# Designing a nanobody against an FKBP-type domain

The target is the FKBP-type prolyl isomerase domain of the 46 kDa FK506-binding nuclear protein from *Spodoptera frugiperda*.

Target sequence: GKVVMVYYEGRLKQNNKMFDNCVKGPGFKFRLGSKEVISGWDVGIAGMKVGGKRKIVCPPAMAYGAKGSPPVIPPNSTLVFEVDLKNVK

The site includes an aromatic patch formed by strand residues Y8, F28 and F81 and helical W41. Nearby lie strand residues F19 to C22, the E36–I38 loop, and a loop region carrying Y64 and S69 to I73.

The binder is a nanobody of 118 residues, with binding loops CDR1, CDR2 and CDR3.

Starting sequence: EVKLVESGGGLVQPGGSLRLSCAASGFTIDGYIMGWYRQTPGKQRDLVADIYNPRQIRYGDSVKGRFTISRDNTKNTVYLQMNSLKPEDTAVYYCAARRIVLLRFPYWGQGTQVTVSS

Computed backbone of the complex, before any changes:
């Protein structure tokens, strides 16, 4: 339920292509555990400490599933994130 | 403060053209999925188009071939070129922005009215 701010890089596992990142500024802000983001993030970021880094592998079931997220994420994509927890409020 | 401000709406005759702009402030649009949605009274917002980059674009079926979405990251602005306008295109058009990892659009503009009528 806490608000967190993260730096991250996201890649498609199948081809290692980066589809998104946030590595500058105050970070990407969201409320953890509130289904604002894909479930792989709510689960994978839980319990991180500020200054911690984590590699999070999100299978389709914990990401965008069979539908993907057009126009960016293809169907049935496994996503790999490197996440750096910058702040908790 | 994050803001999205639409402009370029108005009254136009069938067959005409309009170009909508959405100026973003409080964040850079680089790395965001930027979208246009439209809404008529009593209906849910419908996707018109969204764009991540020039090669990753999606259009609603009813506007494909007539509308073109584009973005200019240096001006922090997204555009919607609307050609061959029809009365059924009449709606309030909204600009929206999200990062791919968010499940919903957190940022919406106030909307700009487009009216296509003779």

Both chains are numbered sequentially, without an antibody numbering scheme. All structures and changes in binding described here are computed, and none has been checked by experiment. Each mutant is made from, and compared with, the working design, meaning the best sequence so far.

## 1. I100A

What happens when this CDR3 isoleucine shrinks to alanine? Predicted binding is greatly reduced. I100 nestles against target F19, D20, Y64, V72 and I73, while its backbone hydrogen-bonds to Y64. The mutant cannot be placed reliably, probably because a methyl group fills too little of this largely nonpolar space.

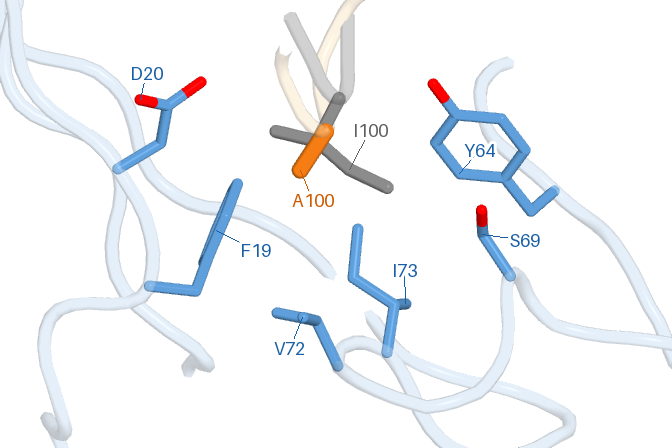
I100A beside target F19, Y64, V72 and I73, with the old side chain gray, the new one orange and target residues blue. Here and below, any dashes link polar atoms that lie close in one sampled model; only those that persist from model to model count as bonds in the text.

## 2. Q56R

Does arginine suit this CDR2 position in place of glutamine? The mutation is predicted to be deleterious. Q56 rests on target P71 and hydrogen-bonds to its backbone. A longer, charged side chain may fit poorly there, though the mutant's placement is too uncertain to tell.

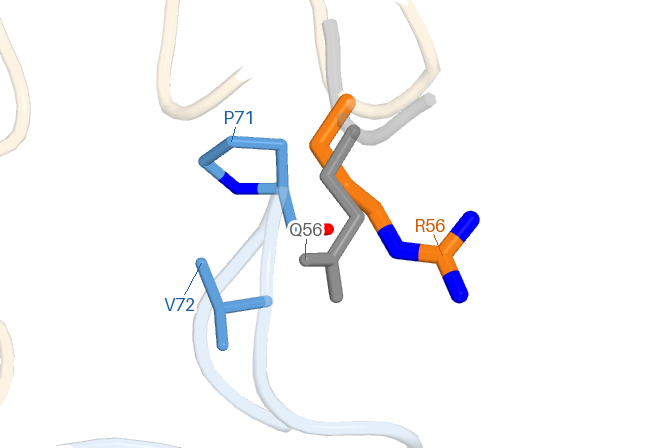
Q56R near target P71 and V72.

## 3. R99H

Can histidine stand in for this CDR3 arginine? The predicted effect is negative. R99 forms a salt bridge with target D20, hydrogen-bonds to Y8 and the N21 backbone, and lies against F28. The mutant has no dependable binding geometry. Histidine, shorter and mostly neutral, probably lacks the necessary reach and charge.

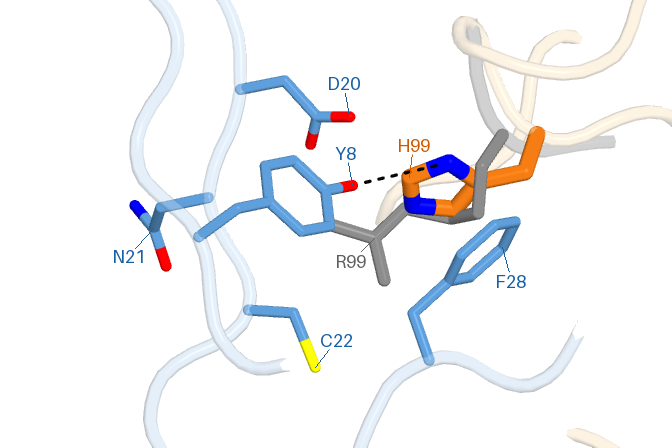
R99H among target Y8, D20, N21 and F28.

## 4. I33L

How much does exchanging isoleucine for leucine matter in CDR1? Predicted binding is greatly improved, and this mutant becomes the working design. The side chain's contact shifts from target V72 to P71. Binder Y52 gains a hydrogen bond to target D20, and binder R58 gains one to the P70 backbone along with packing against P71, while binder I100 loses contact with D20. Moving the branch point plausibly lets neighboring residues settle against the target.

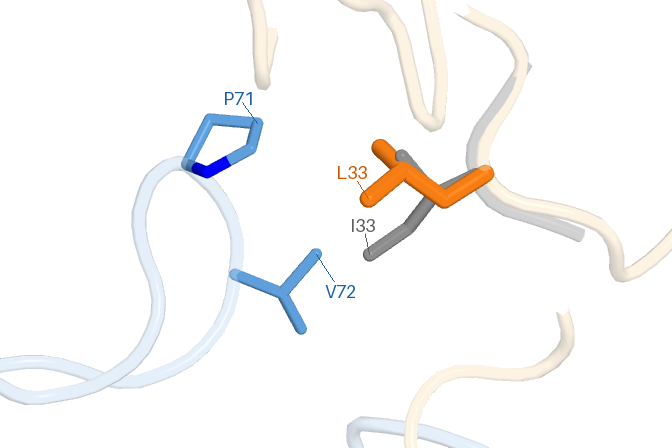
I33L alongside target P71 and V72.

## 5. L102R

What does a positive charge do in place of this CDR3 leucine? It is predicted to stabilize the complex, so L102R joins I33L in the working design. Leucine touches target F28 and E36. Arginine keeps the F28 contact, forms a salt bridge with E36 and hydrogen-bonds to the K29 backbone. Its hydrocarbon stem and charged tip appear to match a surface that is part aromatic, part acidic.

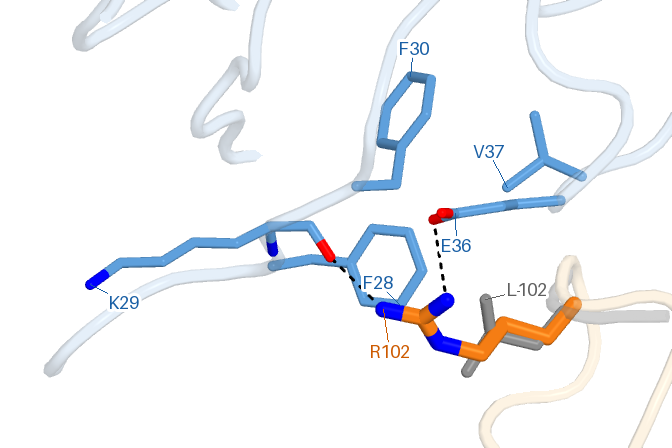
L102R with target F28, K29 and E36.

## 6. L103F

How does phenylalanine fare in place of the next CDR3 leucine? Predicted binding is reduced. L103 lies against target V37 and I38 and shares a backbone hydrogen bond with E36. Phenylalanine retains the packing and reaches Y64, but the hydrogen bond disappears. In this setting, the added contact may not repay that loss.

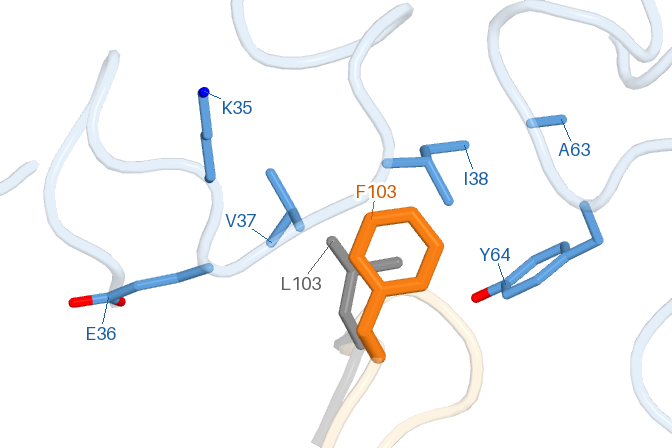
L103F near target E36, V37, I38 and Y64.

## 7. L103P

And proline at the same position? It is predicted to destabilize the complex. Proline has no amide hydrogen to donate, and the backbone bond to target E36 is lost, as is the V37 contact. The ring sits against I38 and Y64, and binder F105 now touches E36, apparently without making up the difference.

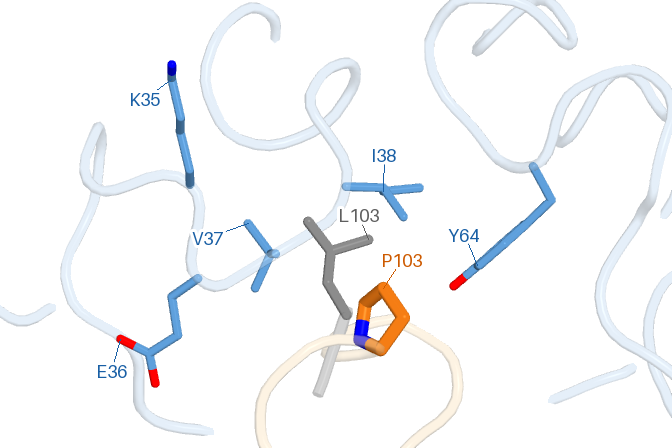
L103P beside target E36, V37, I38 and Y64.

## 8. V101Q

What follows when this CDR3 valine becomes glutamine? The predicted effect is strongly negative. V101 sits among target F28, W41 and F81, with a backbone hydrogen bond to I38. Glutamine loses only the F81 contact and adds packing and a hydrogen bond with Y8, while binder L103 reaches target Y64. Burying a polar amide among aromatic rings probably costs more than these gains return.

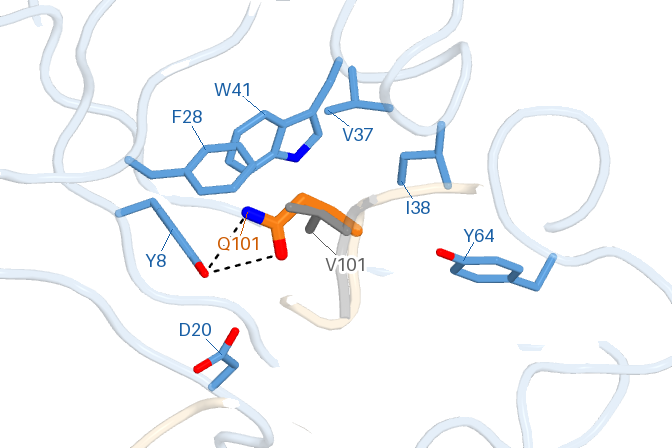
V101Q among target Y8, F28, I38 and W41.

## 9. L103Y

How does tyrosine compare with leucine at CDR3 position 103? Predicted binding is essentially unchanged, and the working design keeps leucine. Tyrosine preserves the backbone bond to target E36 and the V37 and I38 contacts, adding Y64 packing and a hydrogen bond to the S39 backbone. These hydrogen bonds may explain why it fares better than phenylalanine, yet the extra contacts bring no clear advantage over leucine.

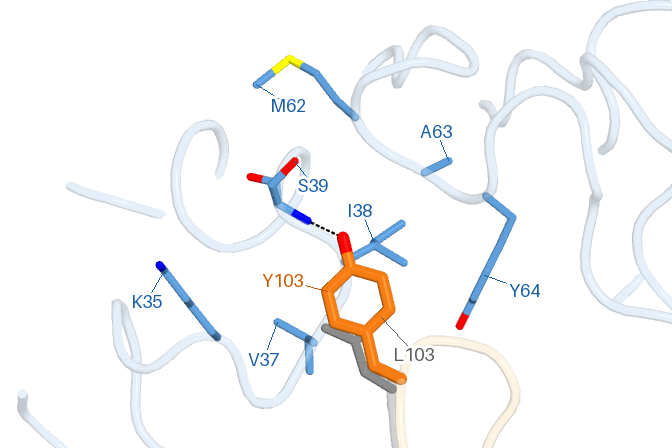
L103Y with target V37, I38, S39 and Y64.

## 10. Y52L

Can leucine take over from this CDR2 tyrosine? The swap is predicted to be deleterious. Both residues touch target V72, but leucine cannot reproduce the hydrogen bonds to D20 and the F19 backbone. Binder R99 also loses its bond to target Y8. The tyrosine hydroxyl thus seems to support a wider polar network.

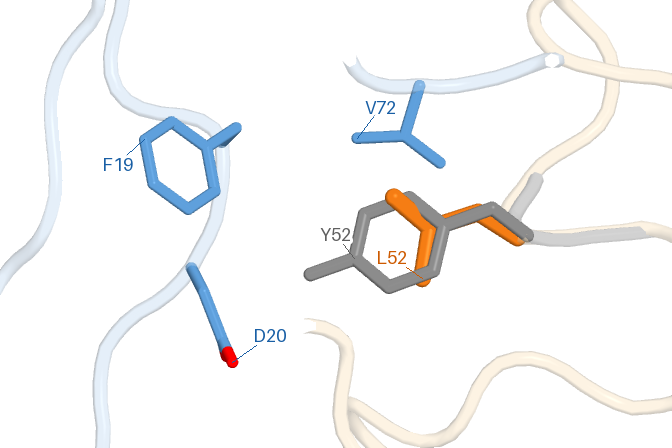
Y52L near target F19, D20 and V72.

## 11. R98Y

What if tyrosine replaces the arginine at CDR3 position 98? Predicted binding is sharply reduced. R98 hydrogen-bonds to target S69, whereas the mutant yields no trustworthy arrangement of the complex. Arginine's reach or charge may matter, but that contact alone hardly explains so large an effect.

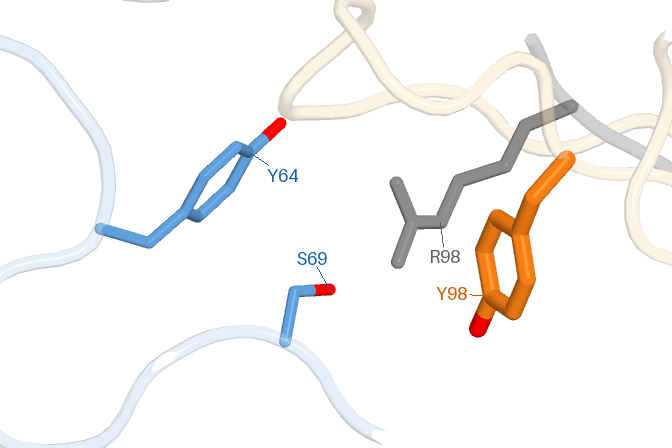
R98Y beside target Y64 and S69.

## 12. R99D

What does reversing the charge at CDR3 position 99 do? It is predicted to destabilize the complex severely. Aspartate would bring a negative charge toward target D20, arginine's salt-bridge partner, and is probably too short to preserve the Y8, N21 and F28 contacts. This is an inference, since the mutant cannot be positioned with confidence.

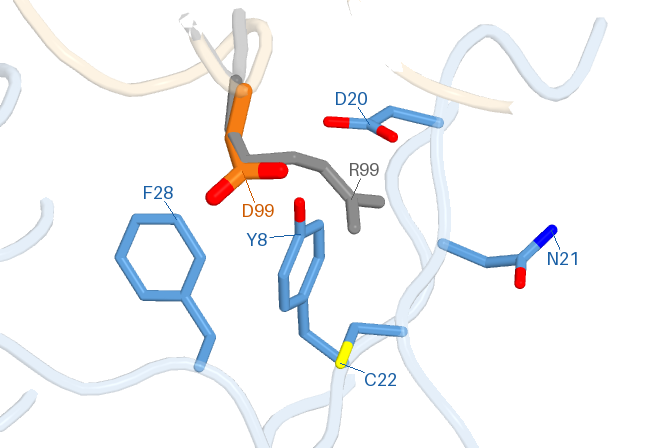
R99D among target Y8, D20, N21 and F28.

## 13. R55E/L103P

What comes of pairing a CDR2 charge reversal with proline in CDR3? Predicted binding is improved, and both mutations enter the working design. Neither arginine nor glutamate at position 55 makes a lasting target contact. P103 gives up the backbone bond to target E36 but lies against V37, I38 and Y64.

Because L103P alone is predicted to be deleterious in the same background, R55E makes the difference when proline is present. Overall charge or loop positioning might be responsible, but the contacts do not settle this, and R55E is not tried alone.

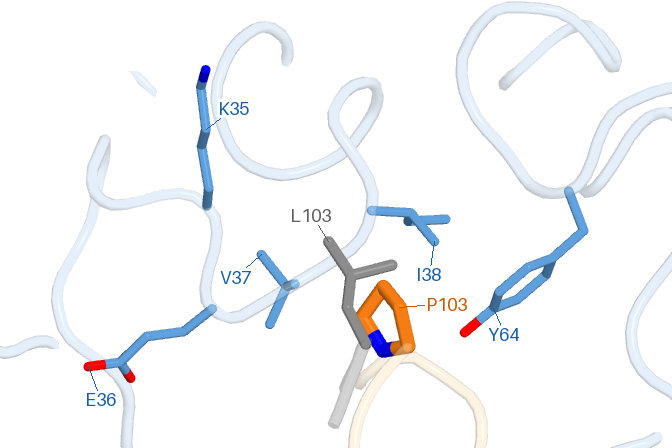
The L103P mutation of the pair, with target E36, V37, I38 and Y64.

## 14. I57L

Does an isoleucine-to-leucine exchange matter in CDR2? It is predicted to be strongly deleterious. Either residue only grazes target P71. Farther away, binder R102 loses a backbone hydrogen bond to target Y64 and binder P103 leaves V37, while binder I100, V101 and R102 gain packing against Y64, Y8 and E36, respectively. These mixed changes do not explain the large drop, which could reflect an effect on loop shape.

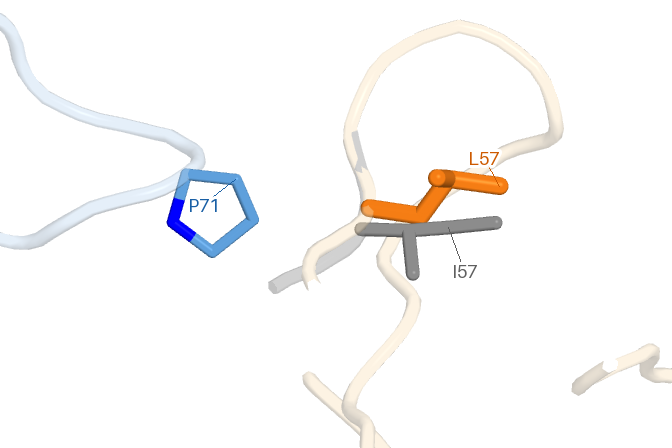
I57L next to target P71.

## 15. L33K

How does lysine perform in place of the CDR1 leucine? The predicted effect is markedly negative. L33 rests against target P71, and the mutant has no well-defined binding mode. A nonpolar proline ring offers little to a charged amine, so shielding lysine from water here is probably costly.

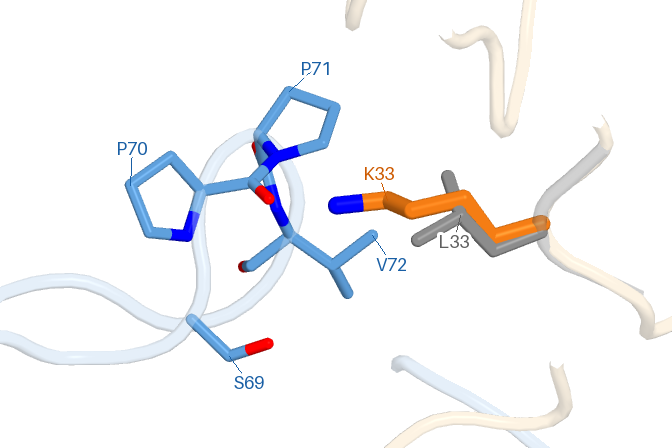
L33K laid onto the working design's pose, near target S69, P70, P71 and V72.

## 16. R99W

Could a large aromatic side chain serve at CDR3 position 99? Predicted binding is greatly reduced. Tryptophan covers target Y8, D20, C22 and F28, and binder I100 regains contact with D20, but arginine's salt bridge and hydrogen bonds vanish. Together with the histidine and aspartate mutants, this suggests that the position needs a long, positively charged hydrogen-bond donor.

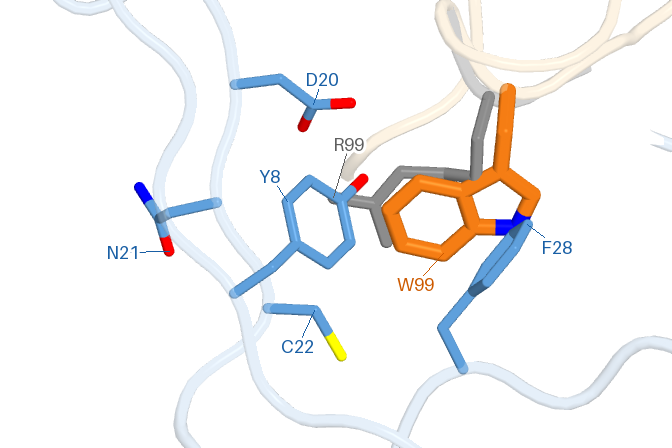
R99W against target Y8, D20, C22 and F28.

## 17. D50F

What happens when this CDR2 aspartate becomes phenylalanine? The mutation is predicted to destabilize the complex. D50 only brushes target P70 and P71. Phenylalanine makes fuller contact with P71, but binder R58 loses its hydrogen bond to the P70 backbone, perhaps because the ring crowds it.

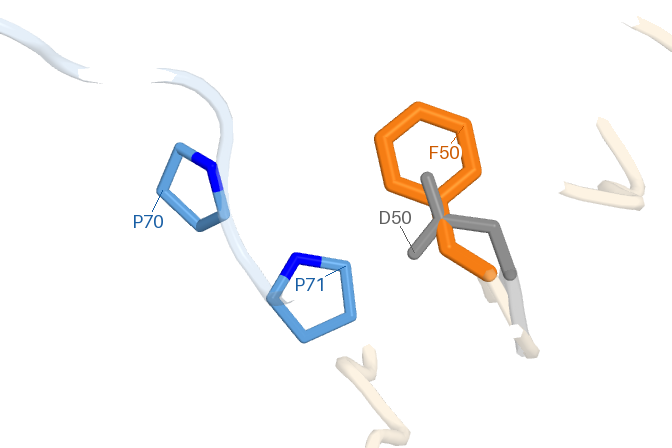
D50F near target P70 and P71.

## 18. R58N

Can asparagine substitute for arginine at CDR2 position 58? The predicted effect is strongly negative. R58 lies along target P70 and hydrogen-bonds to its backbone, whereas asparagine touches only P71, probably for lack of reach. Binder R102 also loses its backbone bond to target Y64. New packing by binder I100, V101 and F105, against Y64, Y8 and E36 respectively, apparently cannot compensate.

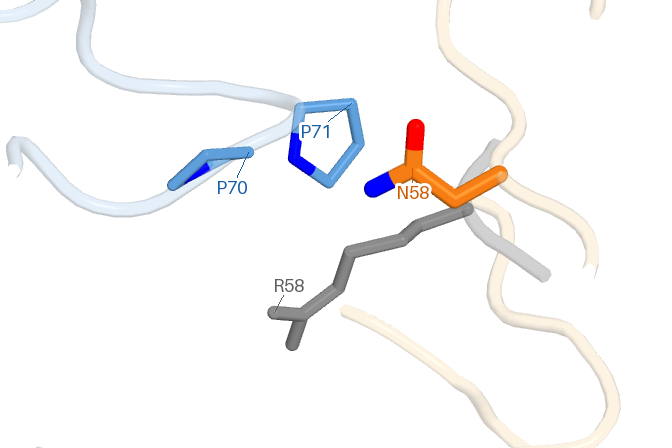
R58N beside target P70 and P71.

## The final design

The best design of the series is I33L/R55E/L102R/L103P, from mutant 13. Its predicted binding is greatly improved over the start, and its interface is modelled with confidence.

Final sequence: EVKLVESGGGLVQPGGSLRLSCAASGFTIDGYLMGWYRQTPGKQRDLVADIYNPEQIRYGDSVKGRFTISRDNTKNTVYLQMNSLKPEDTAVYYCAARRIVRPRFPYWGQGTQVTVSS

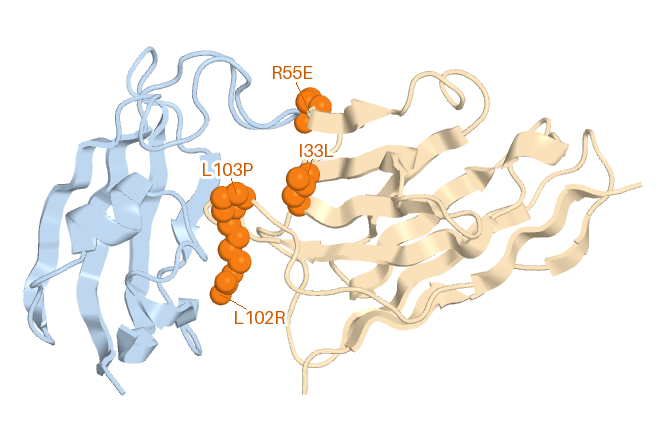
The whole final complex, with the target pale blue, the binder pale orange and side chains that differ from the start as orange spheres.

## What this target wants from a binder

The predictions favor a CDR3 with a hydrophobic center flanked by arginines. Binder I100 fits against target F19, V72 and I73, and binder V101 against F28, W41 and F81. Around them, binder R99 and R102 pair with target D20 and E36, while binder R98 hydrogen-bonds to target S69.

Along the target's P70–V72 stretch, they favor leucine at binder position 33, glutamine at 56 and arginine at 58, with tyrosine at 52 reaching across to the target's F19 backbone. Position 103 depends on context: leucine and tyrosine are comparable, and proline comes out ahead only alongside R55E. Isoleucine is preferred to leucine at 57 despite its minimal contact.

The models argue against shrinking I100, placing polar or charged groups at 101 or 33, adding aromatic bulk at 50, or replacing the arginines at 58, 98 and 99. Extra packing seldom improves predicted binding here when it costs a well-placed hydrogen bond or salt bridge.